Target, a RICIN domain-containing protein from Streptomyces: MTAPQATGPIHLTQSAGNCVDNDSNLLEDGNKIEIAGCNGTPAQQFQVHNDGTIRNQGMCLNATNAGVDNRTPIELRTCDSSAGSQQFLPRADGGVYSPASGRCLDLGGFNTTPGTQLWLFGCNPSAAQRWTVPALGTAPLPVPVP

Starting binder: MIDPDLLAEYDADIQAMYDAFKQAPDRSEVAFEQALEQALLDAIDRLGPGLSDDEETDYINILYPKYVAKYRQ

Predicted structure:
């Protein structure tokens, strides 16, 4: 690959000063994934990987306890690309879809109070589910099959 | 399944938010989105004990576009 995976903030499309944040920049299983003012720190630098994971500093977004219900909290966790709880798929409409739950990444109530934890919620057209995410790498991939 | 009496109760809650929002000093689209989404969530919490997650989403999918359209008129 001739270009790296894009790294950057994930922010609300309709409120670009509000970014997804790894609370206190702790790289620990179960750490809260929250909204916070965009600050350019490593806690807010994400990569969207082609294995379906979204990563911060080598750890992954995860639906807590592999929950699939509305209001299941989103946390940071050691990556396991076979875990459905870590599959988060950006859509062209700005939604971030969780196929294991059939739900989407959501900021409840569009509440931008810093520290508000993100959760899963039934996919809907609201601004609480419209995210601008870093692009996958755009460089031509090597031909994988001889 | 949508219960029309319950939908009317949700709608009344959101209409009350909308009426108050017309008097708010900040009437930007961002402020409206926040007011609308919080009102929908509060209505679900007040009126929705016993609804499944899919039923909660069904009411949102009816009312959210309705009130966005009202705001944009």
């Amino acid at each position: 690959m001739t270009a790296p995976q894009a790294t950057g903030p994930i922010h609300l499309t309709q409120s670009a000063g509000n970014c997804v944040d790894n609370d206190s920049n702790l790289l620990e299983d179960g750490n809260k994934i929250e909204i916070a003012g965009c600050n350019g720190t490593p806690a807010q630098q994400f990569q969207v990987h082609n294995d379906g994971t979204i990563r911060n500093q080598g750890m992954c977004l995860n639906a807590t306890n592999a929950g699939v219900d509305n209001r299941t909290p989103i946390e940071l966790r050691t990556c396991d690309s076979s875990a459905g709880s870590q599959q988060f798929l950006p859509r062209a409409d700005g939604g971030v879809y969780s196929p294991a739950s059939g739900r989407c990444l959501d900021l409840g109530g569009f509440n931008t109070t810093p520290g508000t934890q993100l959760w899963l919620f039934g996919c809907n057209p609201s601004a609480a589910q419209r995210w601008t995410v870093p692009a996958l790498g755009t460089a031509p991939l090597p031909v994988p099959v001889p | 399944m949508i219960d029309p009496d319950l939908l009317a109760e949700y709608d009344a809650d959101i209409q009350a938010m909308y009426d108050a929002f017309k008097q708010a000093p900040d009437r930007s689209e961002v402020a409206f989105e926040q007011a609308l989404e919080q009102a929908l969530l509060d209505a679900i919490d007040r009126l929705g004990p016993g609804l499944s997650d899919d039923e909660e989403t069904d009411y949102i999918n009816i009312l959210y576009p309705k009130y966005v359209a009202k705001y944009r008129q």

All structures and binding outcomes described here were predicted computationally rather than measured.

## Variant 1: D45→G

The substitution D45→G in binder helix 2 ranked about the same as the starting design, which served as the reference. D45 had formed a salt bridge with target R71, whereas glycine made no lasting contact. A hydrogen bond from binder Q34 to the backbone of target F110 also disappeared. Neither interaction appeared essential, and the reference was kept.

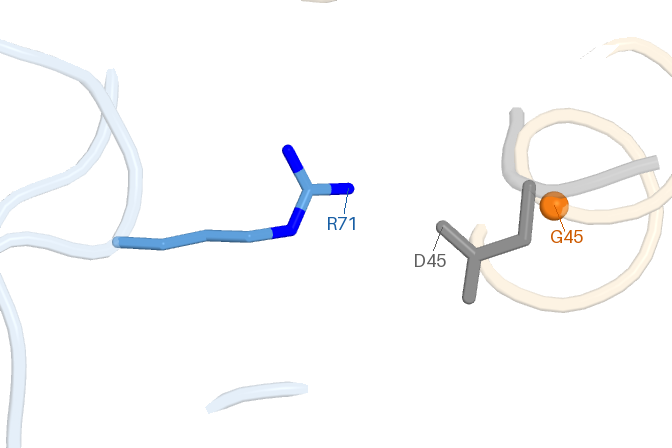
D45→G beside target R71, with the old side chain in gray, the new one in orange and target residues in blue. Here and below, any dashes link polar atoms that lie close in one sampled model; the discussion ignores those that don't recur across predictions.

## Variant 2: I44→V

Shortening a helix 2 side chain with I44→V left the ranking essentially unchanged. Isoleucine had only grazed target R71 and F121, and valine kept just the light contact with R71. The missing methyl group probably contributed little at this margin of the interface. I44 was retained.

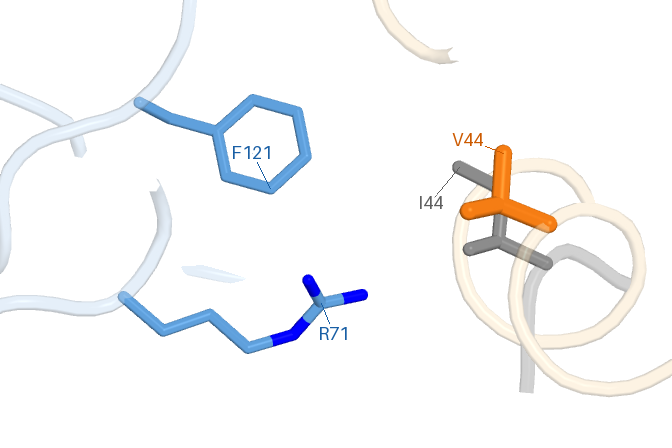
I44→V near target R71 and F121.

## Variant 3: Q38→L and I60→Q

Together, Q38→L in helix 2 and I60→Q in helix 3 ranked far worse, and the variant could not be placed reliably on the target. Binder Q38 had merely brushed target G109, while I60 had rested against target F121 and N124. Putting a polar amide beside the aromatic ring of F121 was a plausible cause, although the two substitutions were not tested separately. Both were discarded.

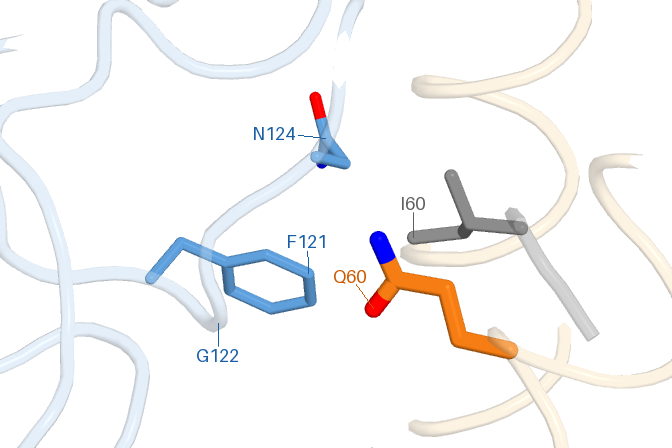
I60→Q with target F121, G122 and N124.

## Variant 4: L41→D

With L41→D in helix 2, the design ranked far worse. Leucine had lain against target G108 and W119, and the aspartate variant had no dependable binding mode. A glycine and a tryptophan ring offer a largely nonpolar surface, where a short carboxylate would probably lose water without gaining a compensating partner. L41 stayed.

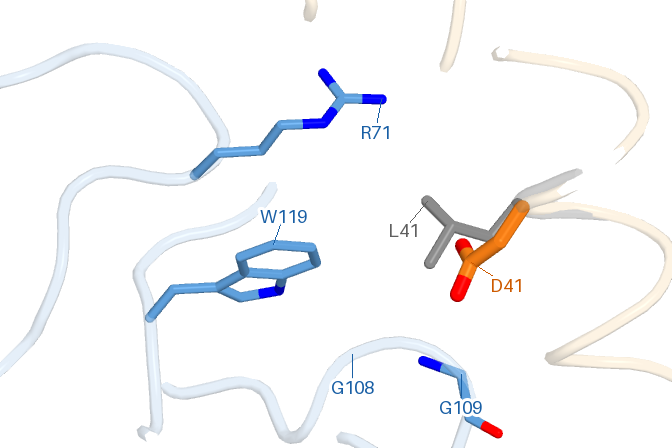
L41→D, laid onto the earlier design's pose, with target R71, G108, G109 and W119.

## Variant 5: E56→R

The charge reversal E56→R in helix 3 ranked worse than the reference. Glutamate had hydrogen-bonded to target N70 and formed a salt bridge with target R71. With arginine, the binder's placement became uncertain, presumably because an attraction to R71 had been exchanged for a repulsion. The substitution was dropped.

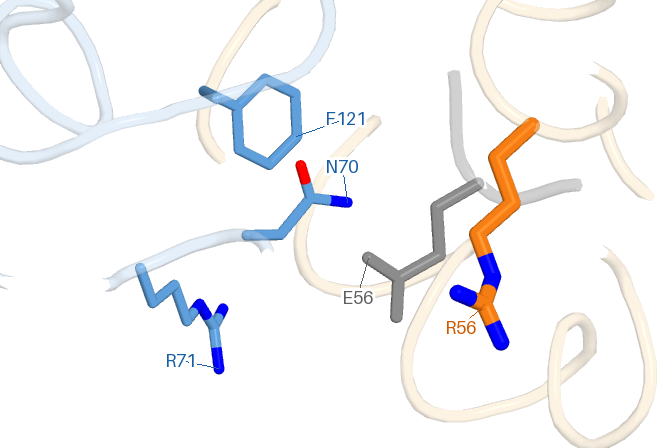
E56→R with target N70, R71 and F121.

## Variant 6: Q34→T

Q34→T in helix 2 made no appreciable difference to the ranking. Glutamine had leaned against target F110 and hydrogen-bonded to its backbone, while the shorter threonine only skimmed target G109 and F110. As in variant 1, that hydrogen bond seemed dispensable. The reference kept Q34.

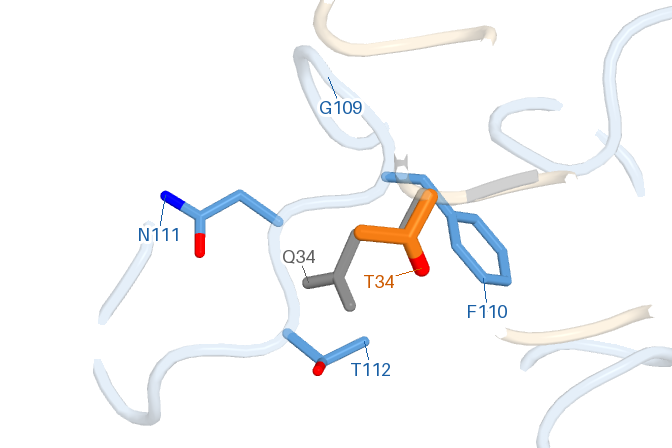
Q34→T beside target G109, F110 and T112.

## Variant 7: E33→N

Introducing E33→N in helix 2 gave a design that ranked worse and lacked a well-defined position on the target. Glutamate had sat against target F110 and A127. Asparagine is shorter and uncharged, so the loss may have reflected reach, charge or both. E33 was retained.

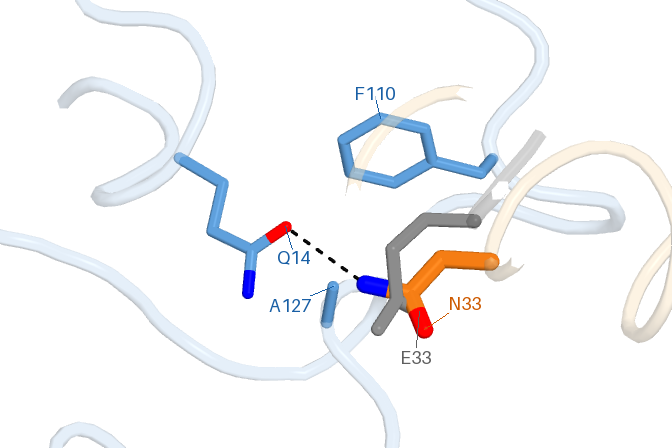
E33→N with target Q14, F110 and A127.

## Variant 8: E37→D

E37→D in helix 2 ranked better and became the reference. Aspartate preserved the packing against target G109 and F110 and the hydrogen bond to target S126. It gave up glutamate's packing against S126 and its hydrogen bonds to the backbone of target A127 and A128.

One helical turn away, binder E33 left F110 and gained a hydrogen bond to target Q14 and a salt bridge with target R130. The shorter acid may have let the helix settle in a way that favored these interactions, so the benefit possibly arose at a neighboring residue.

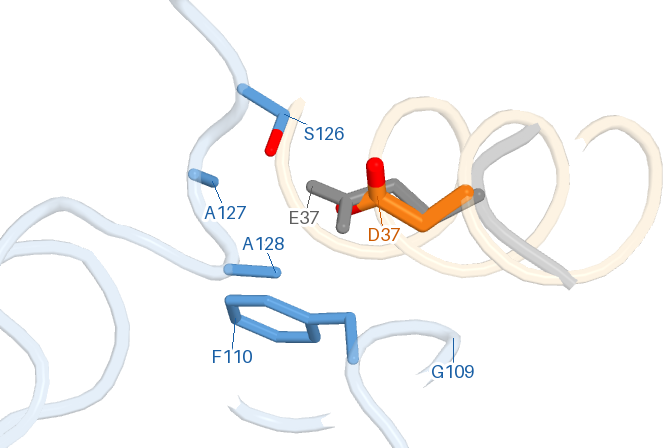
E37→D with target G109, F110, S126, A127 and A128.

## Variant 9: E33→T and I60→S

The pair E33→T in helix 2 and I60→S in helix 3 ranked far worse. Threonine kept the hydrogen bond to target Q14 and contacted target F110 instead of A127, but lost the salt bridge with target R130. Serine did not maintain isoleucine's contacts with target F121 and N124, and binder Q34 lost its hydrogen bond to the F110 backbone. Either the missing charge or the missing hydrophobic bulk could have been responsible. Neither substitution was kept.

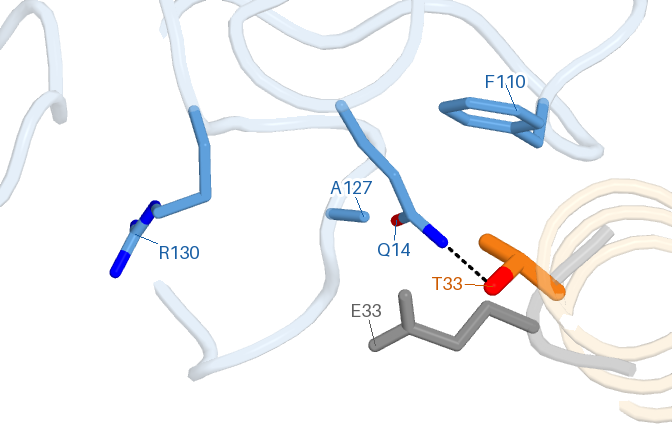
E33→T with target Q14, F110, A127 and R130.

## Variant 10: G50→D

In the loop between binder helices 2 and 3, G50→D ranked level with the reference. Neither glycine nor aspartate engaged the target persistently, and the loop apparently tolerated the added side chain and charge. G50 remained.

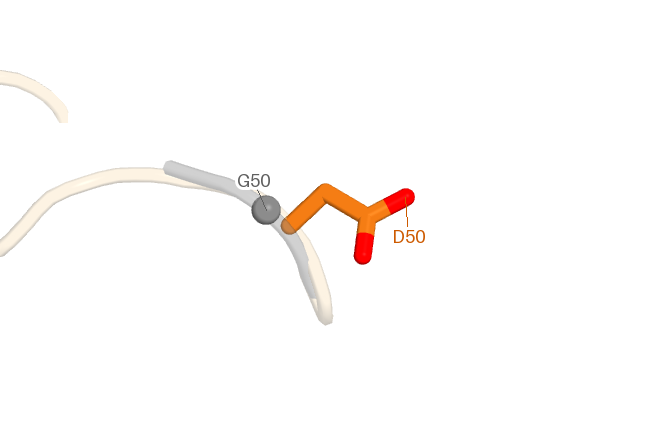
G50→D, with no target residue close enough to be drawn.

## Variant 11: D37→F and Y64→W

Combining D37→F in helix 2 with Y64→W in helix 3 produced a design that ranked far worse, with no reliable docked arrangement. Binder D37 had fitted against target G109 and F110 and hydrogen-bonded to S126. Binder Y64 had covered target P125 and S126 and hydrogen-bonded to the A127 backbone. Larger rings may have crowded this shared loop while removing the carboxylate and hydroxyl that bonded to it. Their separate effects were unresolved, and both were rejected.

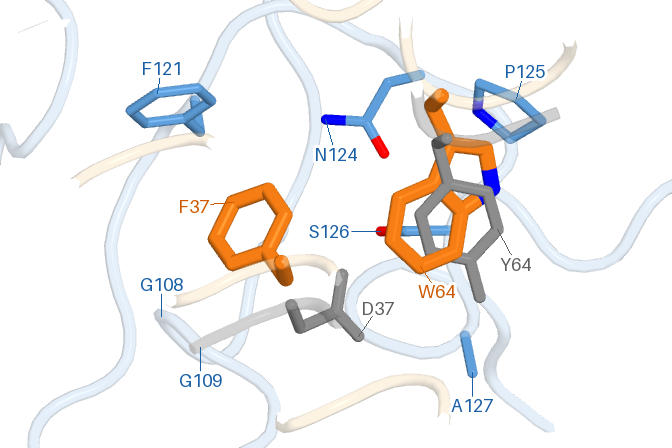
D37→F and Y64→W with target G109, P125, S126 and A127.

## Variant 12: D53→L and T57→N

The helix 3 substitutions D53→L and T57→N ranked far worse, leaving the binding mode undetermined. Although close to the like-charged target D69, binder D53 had formed a salt bridge with target R103, hydrogen-bonded with N70 and nestled against both partners. Binder T57 had contacted target G122. Leucine could not supply the salt bridge, and asparagine may have fitted poorly against G122, but neither effect was isolated. The reference was unchanged.

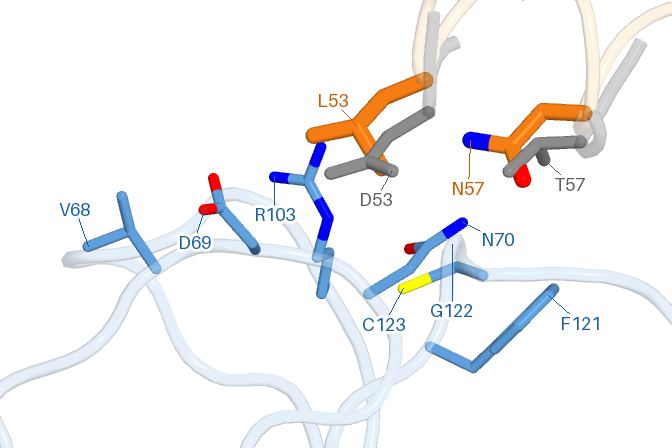
D53→L and T57→N, laid onto the earlier design's pose, with target D69, N70, R103 and G122.

## Variant 13: Y10→F

Removing a hydroxyl group from helix 1 with Y10→F gave a design that ranked better, and it replaced the reference. Neither residue made sustained contact with the target, so the contacts did not explain the gain. An effect on packing within the binder was possible but unconfirmed.

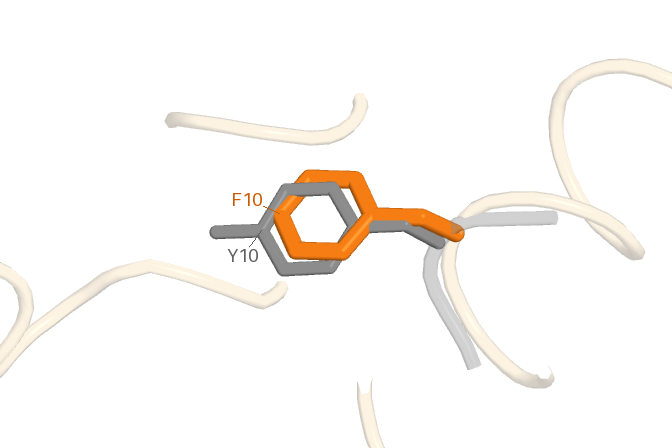
Y10→F, with no target residue near enough to be shown.

## Variant 14: Q34→K

Q34→K in helix 2 ranked better and was carried forward. Lysine stayed against target F110, but hydrogen-bonded to target T112 in place of the F110 backbone. Its long aliphatic stem could plausibly lie along the ring while its amine reached the T112 hydroxyl. Since threonine at this position had been neutral, the gain more likely came from the new interaction than from losing the old bond.

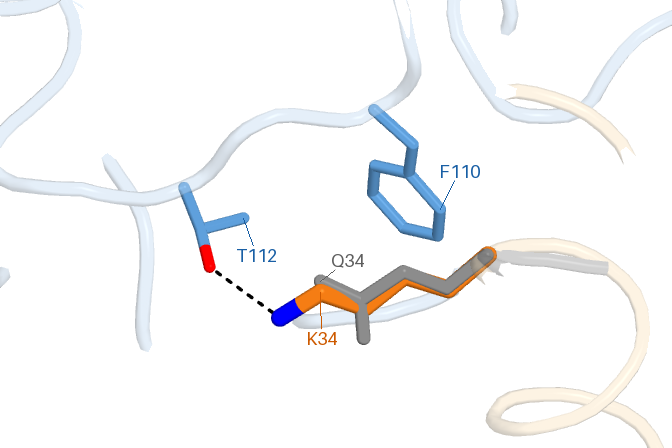
Q34→K with target F110 and T112.

## Variant 15: Q38→K and T57→V

The design carrying Q38→K in helix 2 and T57→V in helix 3 ranked better, becoming the next reference. Binder position 38 by now formed a main-chain hydrogen bond with target G109, which lysine preserved. Valine retained threonine's contact with target G122 and added one with F121, while binder N61 lost contact with target N124. Exchanging a hydroxyl for a methyl group may have suited the F121 ring, although the gain could not be assigned to either substitution alone.

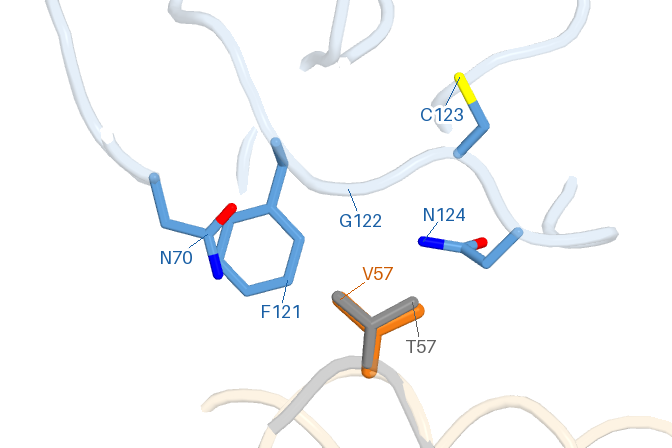
T57→V with target N70, F121, G122 and N124.

## Variant 16: V57→P

V57→P in helix 3 ranked far worse and was not adopted. Valine had sat against target F121 and G122, whereas the proline variant had no credible placement. Proline lacks the amide hydrogen needed for helical hydrogen bonding and probably distorted the helix that presented binder D53, E56 and I60 to the target.

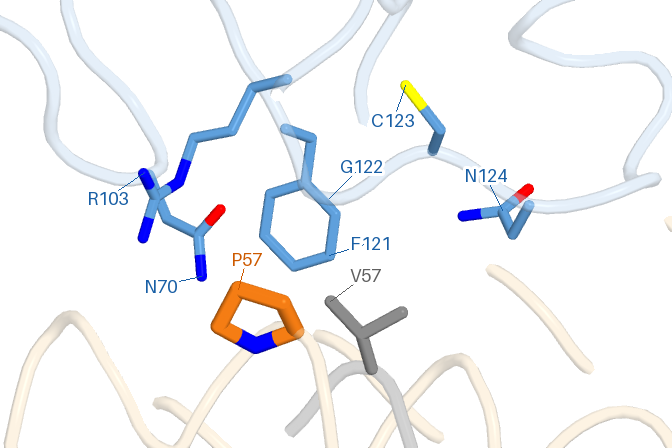
V57→P with target N70, R103, F121 and G122.

## Final design

Variant 15 was the best design overall. It carried Y10→F, Q34→K, E37→D, Q38→K and T57→V, ranked far better than the starting binder and had a confidently predicted interface.

Final sequence: MIDPDLLAEFDADIQAMYDAFKQAPDRSEVAFEKALDKALLDAIDRLGPGLSDDEEVDYINILYPKYVAKYRQ

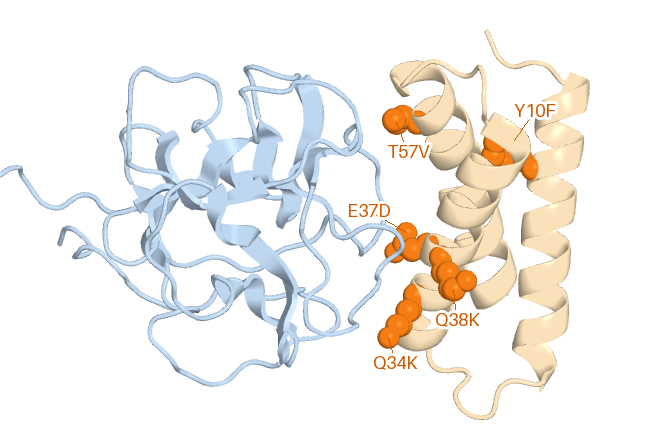
The final complex, with the target in pale blue, the binder in pale orange and side chains differing from the start as orange spheres.

## Preferences of the target

The predictions favored nonpolar side chains from binder helices 2 and 3 against the target's aromatic residues: L41 at W119, and V57 and I60 at F121. The evidence was most direct for L41, since V57 was introduced, and I60 replaced, only alongside other substitutions.

Around this patch, they favored acidic binder residues facing target arginines: E33 at R130, E56 at R71 and, less certainly, D53 at R103. The salt bridge from binder D45 appeared optional. Along the target loops, the preferred binder residues were a short acid at 37 for S126 and a lysine at 34 spanning F110 and T112. Binder Y64 against target P125 and S126 was retained but never tested alone. Away from the interface, phenylalanine was preferred to tyrosine at binder position 10.

The predictions disfavored an acid at binder position 41, a positive charge at 56, a shorter neutral residue at 33 and proline at 57. Paired substitutions also argued, with less certainty, against polar residues at 60, leucine at 53 with asparagine at 57, and larger aromatic rings at 37 and 64.